The target is albonoursin synthase from Streptomyces noursei, possibly a single domain of it. Its site combines helices and loops, where hydrophobic side chains and exposed backbone lie among several arginines.

Target sequence: MRRHPSHSPYRGGCEVRPKRRGLMLAHSSSESPPESLPDAWTVLKTRTAVRNYAKEPVDDALIEQLLEAMLAAPTASNRQAWSFMVVRRPAAVRRLRAFSPGVLGTPAFFVVACVDRSLTDNLSPKLSQKIYDTSKLCVAMAVENLLLAAHAAGLGGCPVGSFRSDIVTSMLGIPEHIEPMLVVPIGRPATALVPSQRRAKNEVVNYESWGNRAAAPTA

The starting design, a minibinder of 67 residues: MSKLSEETIERVVREYREILREEGFDDPGNELGRRLYRSALEERRRYLENLPEMDPEAAEEIIRELE

This is the structural model for those sequences.
Amino acid sequence: MRRHPSHSPYRGGCEVRPKRRGLMLAHSSSESPPESLPDAWTVLKTRTAVRNYAKEPVDDALIEQLLEAMLAAPTASNRQAWSFMVVRRPAAVRRLRAFSPGVLGTPAFFVVACVDRSLTDNLSPKLSQKIYDTSKLCVAMAVENLLLAAHAAGLGGCPVGSFRSDIVTSMLGIPEHIEPMLVVPIGRPATALVPSQRRAKNEVVNYESWGNRAAAPTA
Amino acid sequence: MSKLSEETIERVVREYREILREEGFDDPGNELGRRLYRSALEERRRYLENLPEMDPEAAEEIIRELE
């Protein structure tokens, strides 16, 4: 149910709230309550690249949950100029790894994240290029959501740009207007996670004007 | 920056070679497959040779696991 739009000073309106709450209870009666998720800050700060994986398969239901998180990423003007391939059959996984030099271990599955170029077919070249450039950013944000969700679920992955696009396109039947941007191996980490070294915040963050590396004083 | 040893590079490349052969890319009479086979192995080798400079964390991970 949606609230009637209103200005806060004039109405305490909320979207009329159907009893979604009660209906959801009926469907969860045969399942445990959702397990506690890791604190969002912990997930954000501890996610790291995972390049070697246990042989354990990943449940299809979990894969679907990860994809839902991925698709929640923002896109310019809500264009959603993207498409994704999920590759999980063992033979296909081995083949995709073989033609992706940046994929080191054998994951449980891949997500191949693509830009959909068809949304600009009837636009000027200048506008098409702008939308394309922005779409690459949106695909990268979707992949980061995917990696964060994987990490929260005890999995890990790596965004790989080093792959044979011609072979990946051919073996997956990807049409001409769909362009693979990243190959994302995902699986359960085979070894303990090793945090990446990070540059100091005061080397990369500027406040108000370029060169001002000090945070605003607290009051 | 430590280079990956030739032994380590060959060990990793051997795994990919086995996969490509199992999939028939090196079979007699498969001319397209044999070109892809050679190309894929060469690309993998070059990637590993450049890895310490390009992605030192990935190179250190291989060293920890295979050397």
């Amino acid at each position: 149910m949606r609230r009637h739009p209103s200005h806060s000073p004039y109405r305490g309106g909320c979207e009329v709230r159907p009893k979604r709450r009660g209906l959801m209870l009926a469907h969860s009666s045969s399942e445990s309550p959702p397990e506690s998720l890791p604190d969002a800050w912990t997930v954000l700060k501890t996610r790291t690249a995972v390049r070697n994986y246990a042989k354990e398969p990943v449940d299809d239901a979990l894969i679907e949950q990860l994809l839902e998180a991925m698709l929640a990423a923002p896109t310019a003007s809500n264009r959603q100029a993207w498409s994704f391939m999920v590759v999980r059959r063992p033979a296909a996984v081995r083949r995709l790894r073989a033609f992706s030099p940046g994929v080191l271990g054998t994951p449980a599955f891949f997500v191949v994240a693509c830009v959909d170029r068809s949304l600009t077919d009837n636009l000027s070249p200048k506008l098409s290029q702008k939308i394309y450039d922005t779409s690459k950013l949106c695909v990268a944000m979707a992949v980061e959501n995917l990696l964060l969700a994987a990490h929260a679920a005890g999995l890990g992955g790596c965004p790989v740009g080093s792959f044979r696009s011609d072979i990946v396109t051919s073996m997956l039947g990807i049409p001409e207007h769909i362009e693979p941007m990243l190959v994302v191996p995902i699986g359960r980490p085979a070894t303990a996670l090793v945090p990446s070294q990070r540059r100091a915040k005061n080397e990369v963050v500027n406040y108000e004007s370029w060169g001002n590396r000090a945070a605003a004083p607290t009051a | 920056m430590s280079k990956l040893s030739e032994e380590t590079i060959e060990r990793v490349v051997r795994e990919y070679r086995e996969i490509l052969r199992e999939e028939g890319f090196d079979d007699p009479g498969n001319e397209l497959g044999r070109r892809l086979y050679r190309s894929a192995l060469e690309e993998r080798r070059r990637y590993l040779e450049n890895l310490p400079e390009m992605d030192p964390e990935a190179a250190e991970e291989i060293i920890r696991e295979l050397e």

All structures here are computed, and every verdict on binding is a prediction from a modelled interface, not a measurement.

What happens with R44->L + Y47->F, both in the binder's second helix? R44 hydrogen-bonds to the backbone of target R97, A98, S100, P101 and V103, while Y47 rests against target P101, G102 and S162. Predicted binding is reduced, so the starting design remains the reference, the best design so far. The candidate cannot be placed reliably on the target, and this pair alone cannot tell us which swap is responsible.

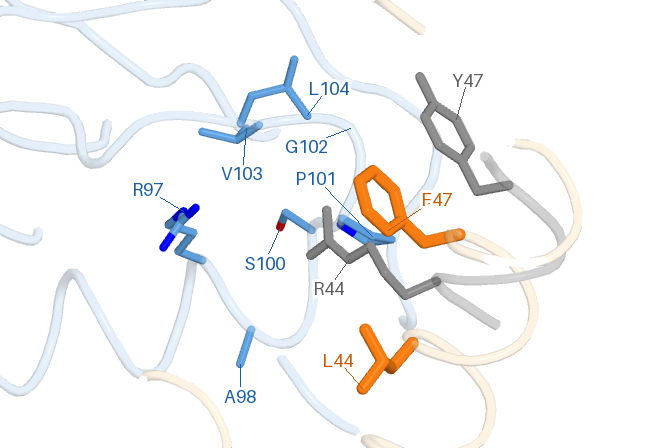
R44->L + Y47->F beside target R97, A98 and S100 through L104, with old side chains gray, new ones orange and target residues blue. Dashes in these pictures mark polar contacts in a single prediction; the discussion ignores those that don't recur across predictions.

What about R44->L alone, at that same backbone-binding position? It too is disfavored by the calculation, and no dependable arrangement emerges. Leucine's side chain cannot donate hydrogen bonds, so the likely cost is arginine's hold on the target backbone.

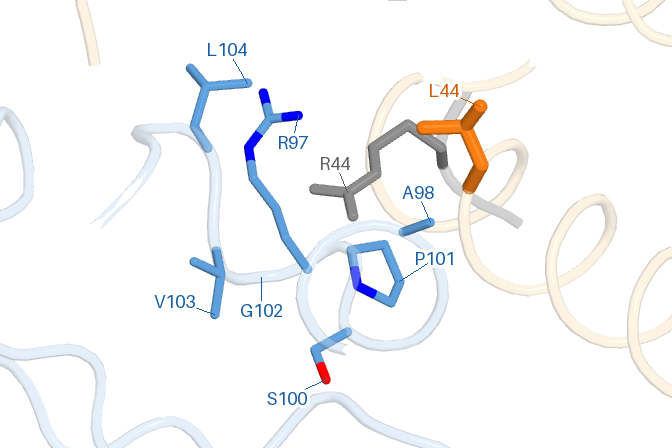
R44->L beside target R97, A98 and S100 through L104.

How does F25->W + R44->L fare, given that F25, in a binder loop, touches target F99? This candidate is a poorer predicted binder, again with uncertain placement. Losing R44 could suffice to explain that, so we learn little about tryptophan.

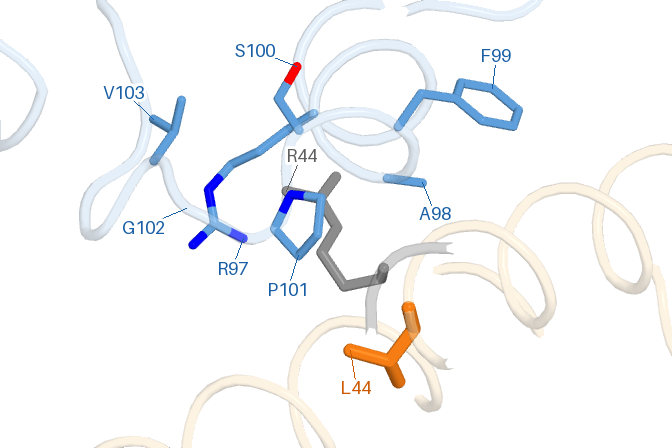
R44->L with target R97 through V103.

What follows from Y16->Q in the first helix? The tyrosine lies against target R97 and A98, hydrogen-bonding to R97 and the backbone of target V103 and L104. The swap is computed to be favorable and enters the reference. Glutamine touches target A98 and hydrogen-bonds to its backbone. It reaches fewer residues, but perhaps a flexible side chain settles more easily here.

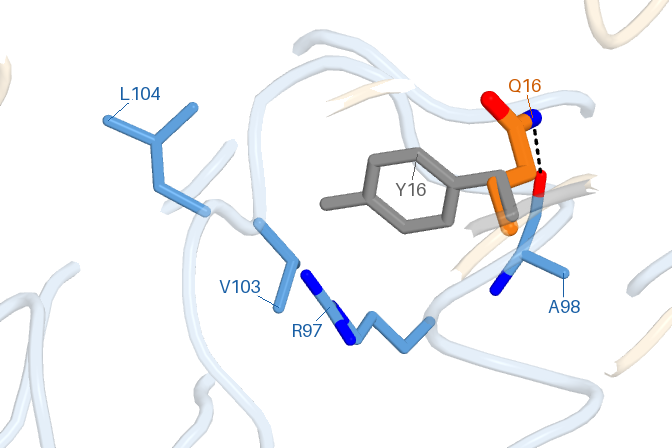
Y16->Q with target R97, A98, V103 and L104.

And Q16->M + D55->N? Q16 has that hold on target A98, while D55, in a binder loop, forms a salt bridge with target R51. Predicted binding is improved, and both swaps carry forward. M16 lies against target R97 and A98, N55 only grazes target R51, and binder E23 gains contact with target R95. Nonpolar contact may be enough at position 16, though neither swap can be credited separately.

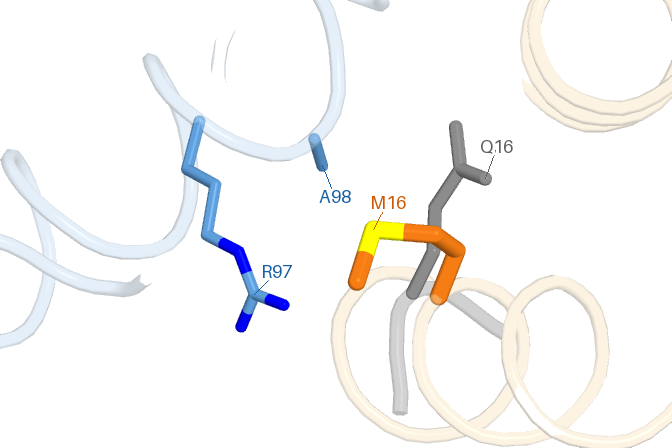
Q16->M with target R97 and A98.

What would you expect of E43->S + R44->L in the second helix? E43 leans on target R164 and pairs with its charge, while R44 bonds to the backbone of target R97, S100, P101 and V103. The calculation strongly disfavors this candidate, and the reference stands. No trustworthy geometry results, plausibly because neighboring polar anchors disappear together.

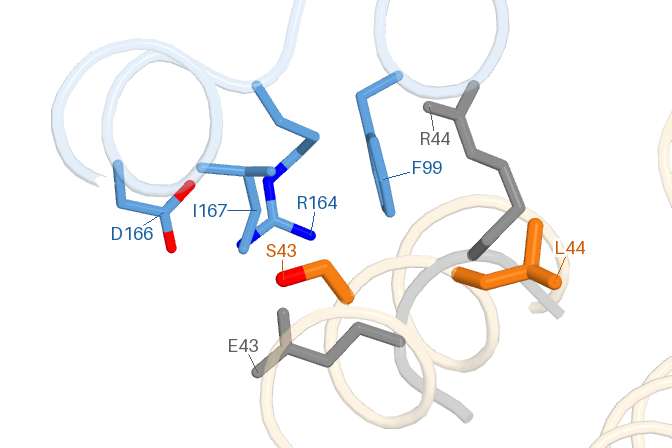
E43->S + R44->L, with the old binder overlaid on the new pose, near target F99, R164, D166 and I167.

Where does E15->Y + E65->T lead? Binder E15, in the first helix, forms a salt bridge with target R97, and binder E65, in the third, hydrogen-bonds to target N52. The pair is computed to be unfavorable and is dropped. Y15 now meets target P18 and K19, while T65 keeps the N52 bond and adds the target's own E15, V16 and R17. Binder R11 ends up near target R17 and K19, so repulsion and the lost salt bridge may outweigh the added contacts.

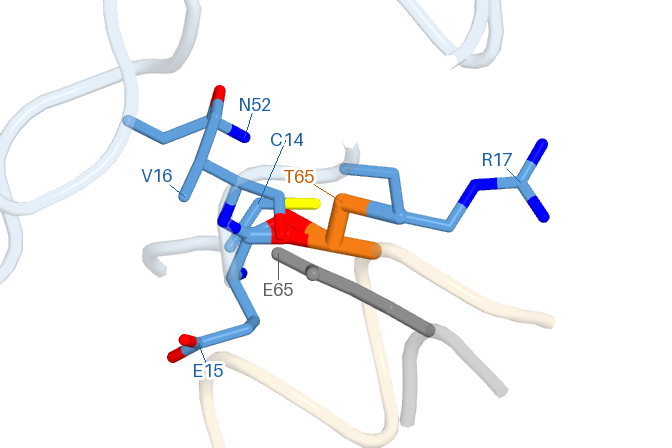
E65->T with target C14, E15, V16, R17 and N52.

What does E43->D + I63->R do? E43 is the partner of target R164, whereas I63, in the third helix, has no lasting contact with the target. Predicted binding is slightly improved, making this the reference. D43 keeps the salt bridge with less packing, R63 finds no steady partner, and binder R44 sits near the like charge of target R97. A shorter acid seems sufficient, but the contacts do not explain the small gain.

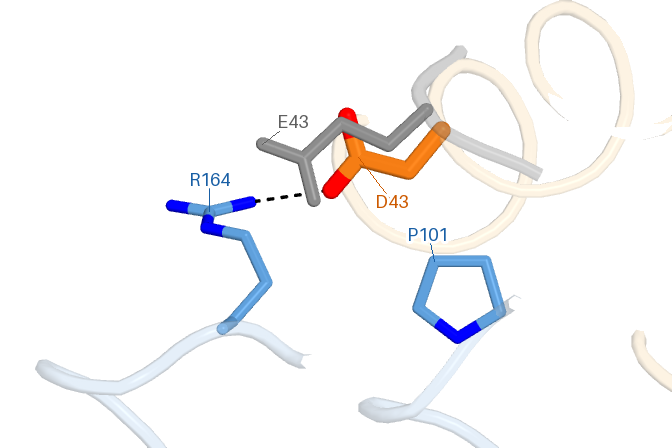
E43->D with target P101 and R164.

How about T8->Q + I62->V? T8, in the first helix, makes no consistent target contact, and I62, in the third, rests on target L104. Predicted binding is essentially unchanged, and the reference stays. Q8 remains unengaged and V62 still reaches L104. Binder D43 gains packing against target R164, while binder M16 loses target R97 and binder E65 loses its bond to target N52, so small effects may cancel.

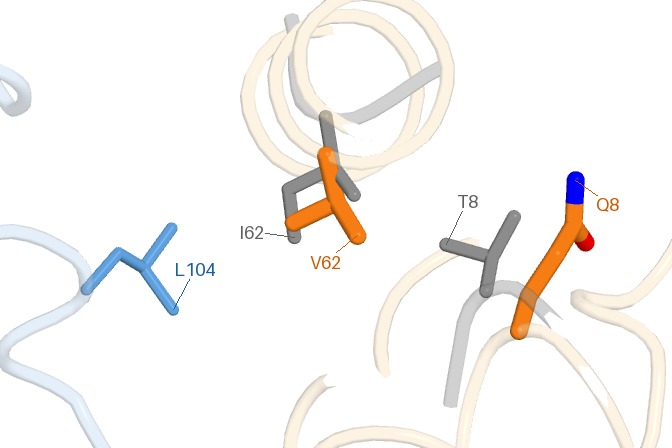
T8->Q + I62->V, shown with target L104.

What comes of E23->N + Y47->F? E23, in the first helix, forms salt bridges with target R94 and R95, and Y47 covers target P101, G102, L104 and S162. The result is a poorer predicted binder, which is set aside. F47 keeps the ring's contacts, while N23 touches and hydrogen-bonds to target R95. The lost charge is a plausible cause, even though binder E22 picks up target R94, but the missing tyrosine hydroxyl could also matter.

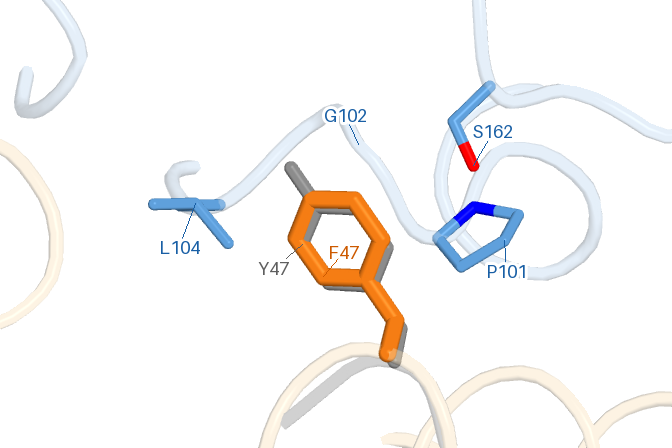
Y47->F with target P101, G102, L104 and S162.

And S39->Y + Y47->N, both in the second helix? S39 hydrogen-bonds to target R164, and Y47 covers the patch just described. Predicted binding is greatly reduced, and neither swap is kept. Y39 retains a bond to R164 and also meets target F99 and I167, but N47 reaches only target P101. Binder L20 loses target A98 and F99. Losing the ring at 47, adding bulk at 39, or both may unseat the hydrophobic contacts.

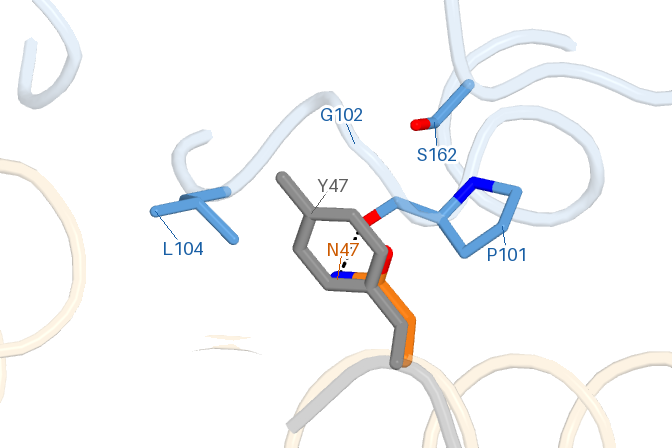
Y47->N with target P101, G102, L104 and S162.

What do you make of Y37->Q + I62->V? Y37, in the second helix, has no regular target partner, and I62 touches target L104. This candidate is favored by the calculation and becomes the reference. Q37 also lacks a partner and V62 merely brushes L104, so the contacts leave the gain unexplained. The earlier neutral pair containing valine hints at a role for position 37, without isolating it.

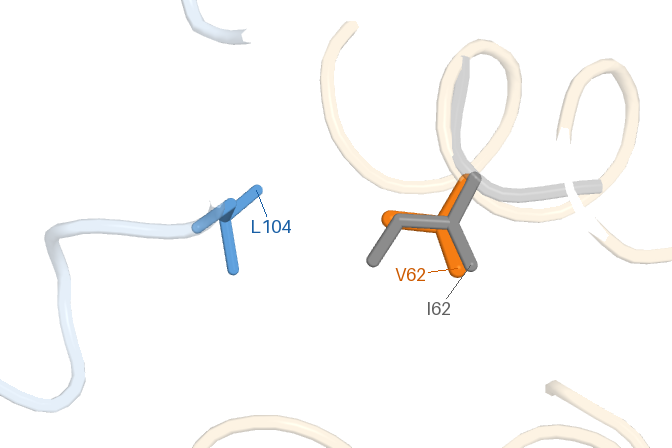
I62->V with target L104.

How does M16->F + Q37->Y compare? M16 lies against target R97 and A98, while Q37 has no persistent target contact. Predicted binding is about the same, so the reference holds. F16 touches the same residues and Y37 stays unengaged, while binder I19 loses target R94 and binder Y47 loses target L104. Position 16 appears able to take a ring, although the swaps could offset each other.

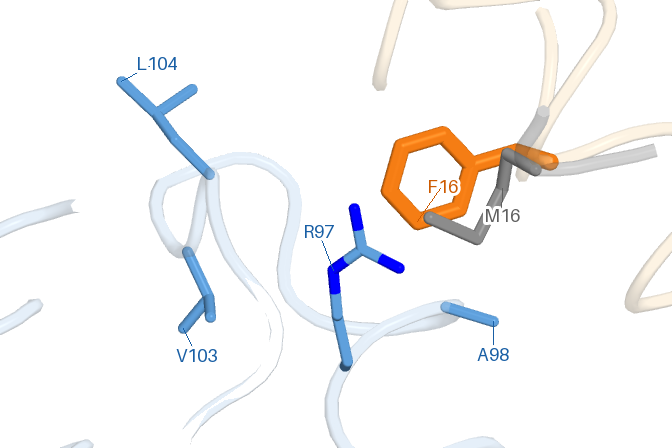
M16->F with target R97, A98, V103 and L104.

What is the effect of F25->Q + E61->R? F25 sits against target R95 and F99, and E61, in the third helix, lies along target R51 in a salt bridge. The pair is computed to be highly unfavorable and is discarded. The binder shifts, leaving Q25 scarcely in reach of R95, while R61 bonds to the backbone of target A49 and V194, close to the positive R51. Binder L20 loses target F99, and binder E23 loses target R95. Charge reversal and lost aromatic packing may both contribute.

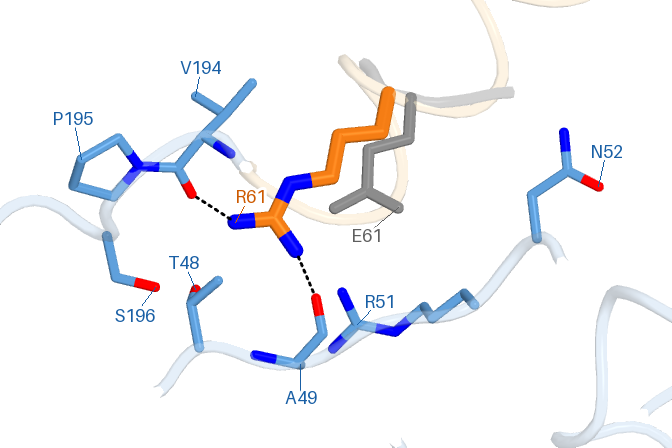
E61->R with target A49, R51, N52, V194 and their neighbors.

The best design overall is the reference produced by Y37->Q + I62->V. It carries Y16->M + Y37->Q + E43->D + D55->N + I62->V + I63->R relative to the start, and is a far better predicted binder, with a confidently modelled interface.

Its sequence: MSKLSEETIERVVREMREILREEGFDDPGNELGRRLQRSALEDRRRYLENLPEMNPEAAEEVRRELE

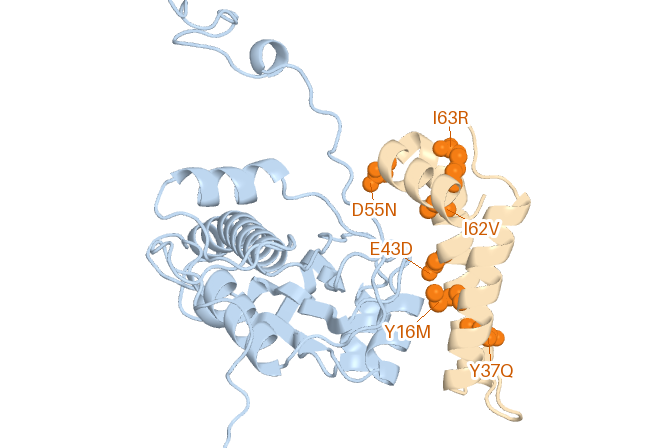
The whole final complex, with the target pale blue, the binder pale orange and side chains that differ from the start as orange spheres.

So what does this target want? The predictions most clearly favor arginine at binder position 44, bonding to the backbone around target P101, since every candidate with leucine there is disfavored. On evidence from paired swaps, they also favor aromatic rings at 25 and 47, against target F99 and the P101 loop, and acids at binder 15, 23, 43 and 61, facing target R97, R94/R95, R164 and R51 respectively. Glutamine is preferred to tyrosine at 16, and the best design has methionine there. In that model, binder L20, L36 and A40 gather around target F99, while binder S39, E57 and E65 hydrogen-bond to target R164, S196 and N52.

The predictions argue against neutralizing or reversing those four acids, or trading the rings for small polar side chains. New contacts elsewhere are not, in these candidates, enough to make up for such losses.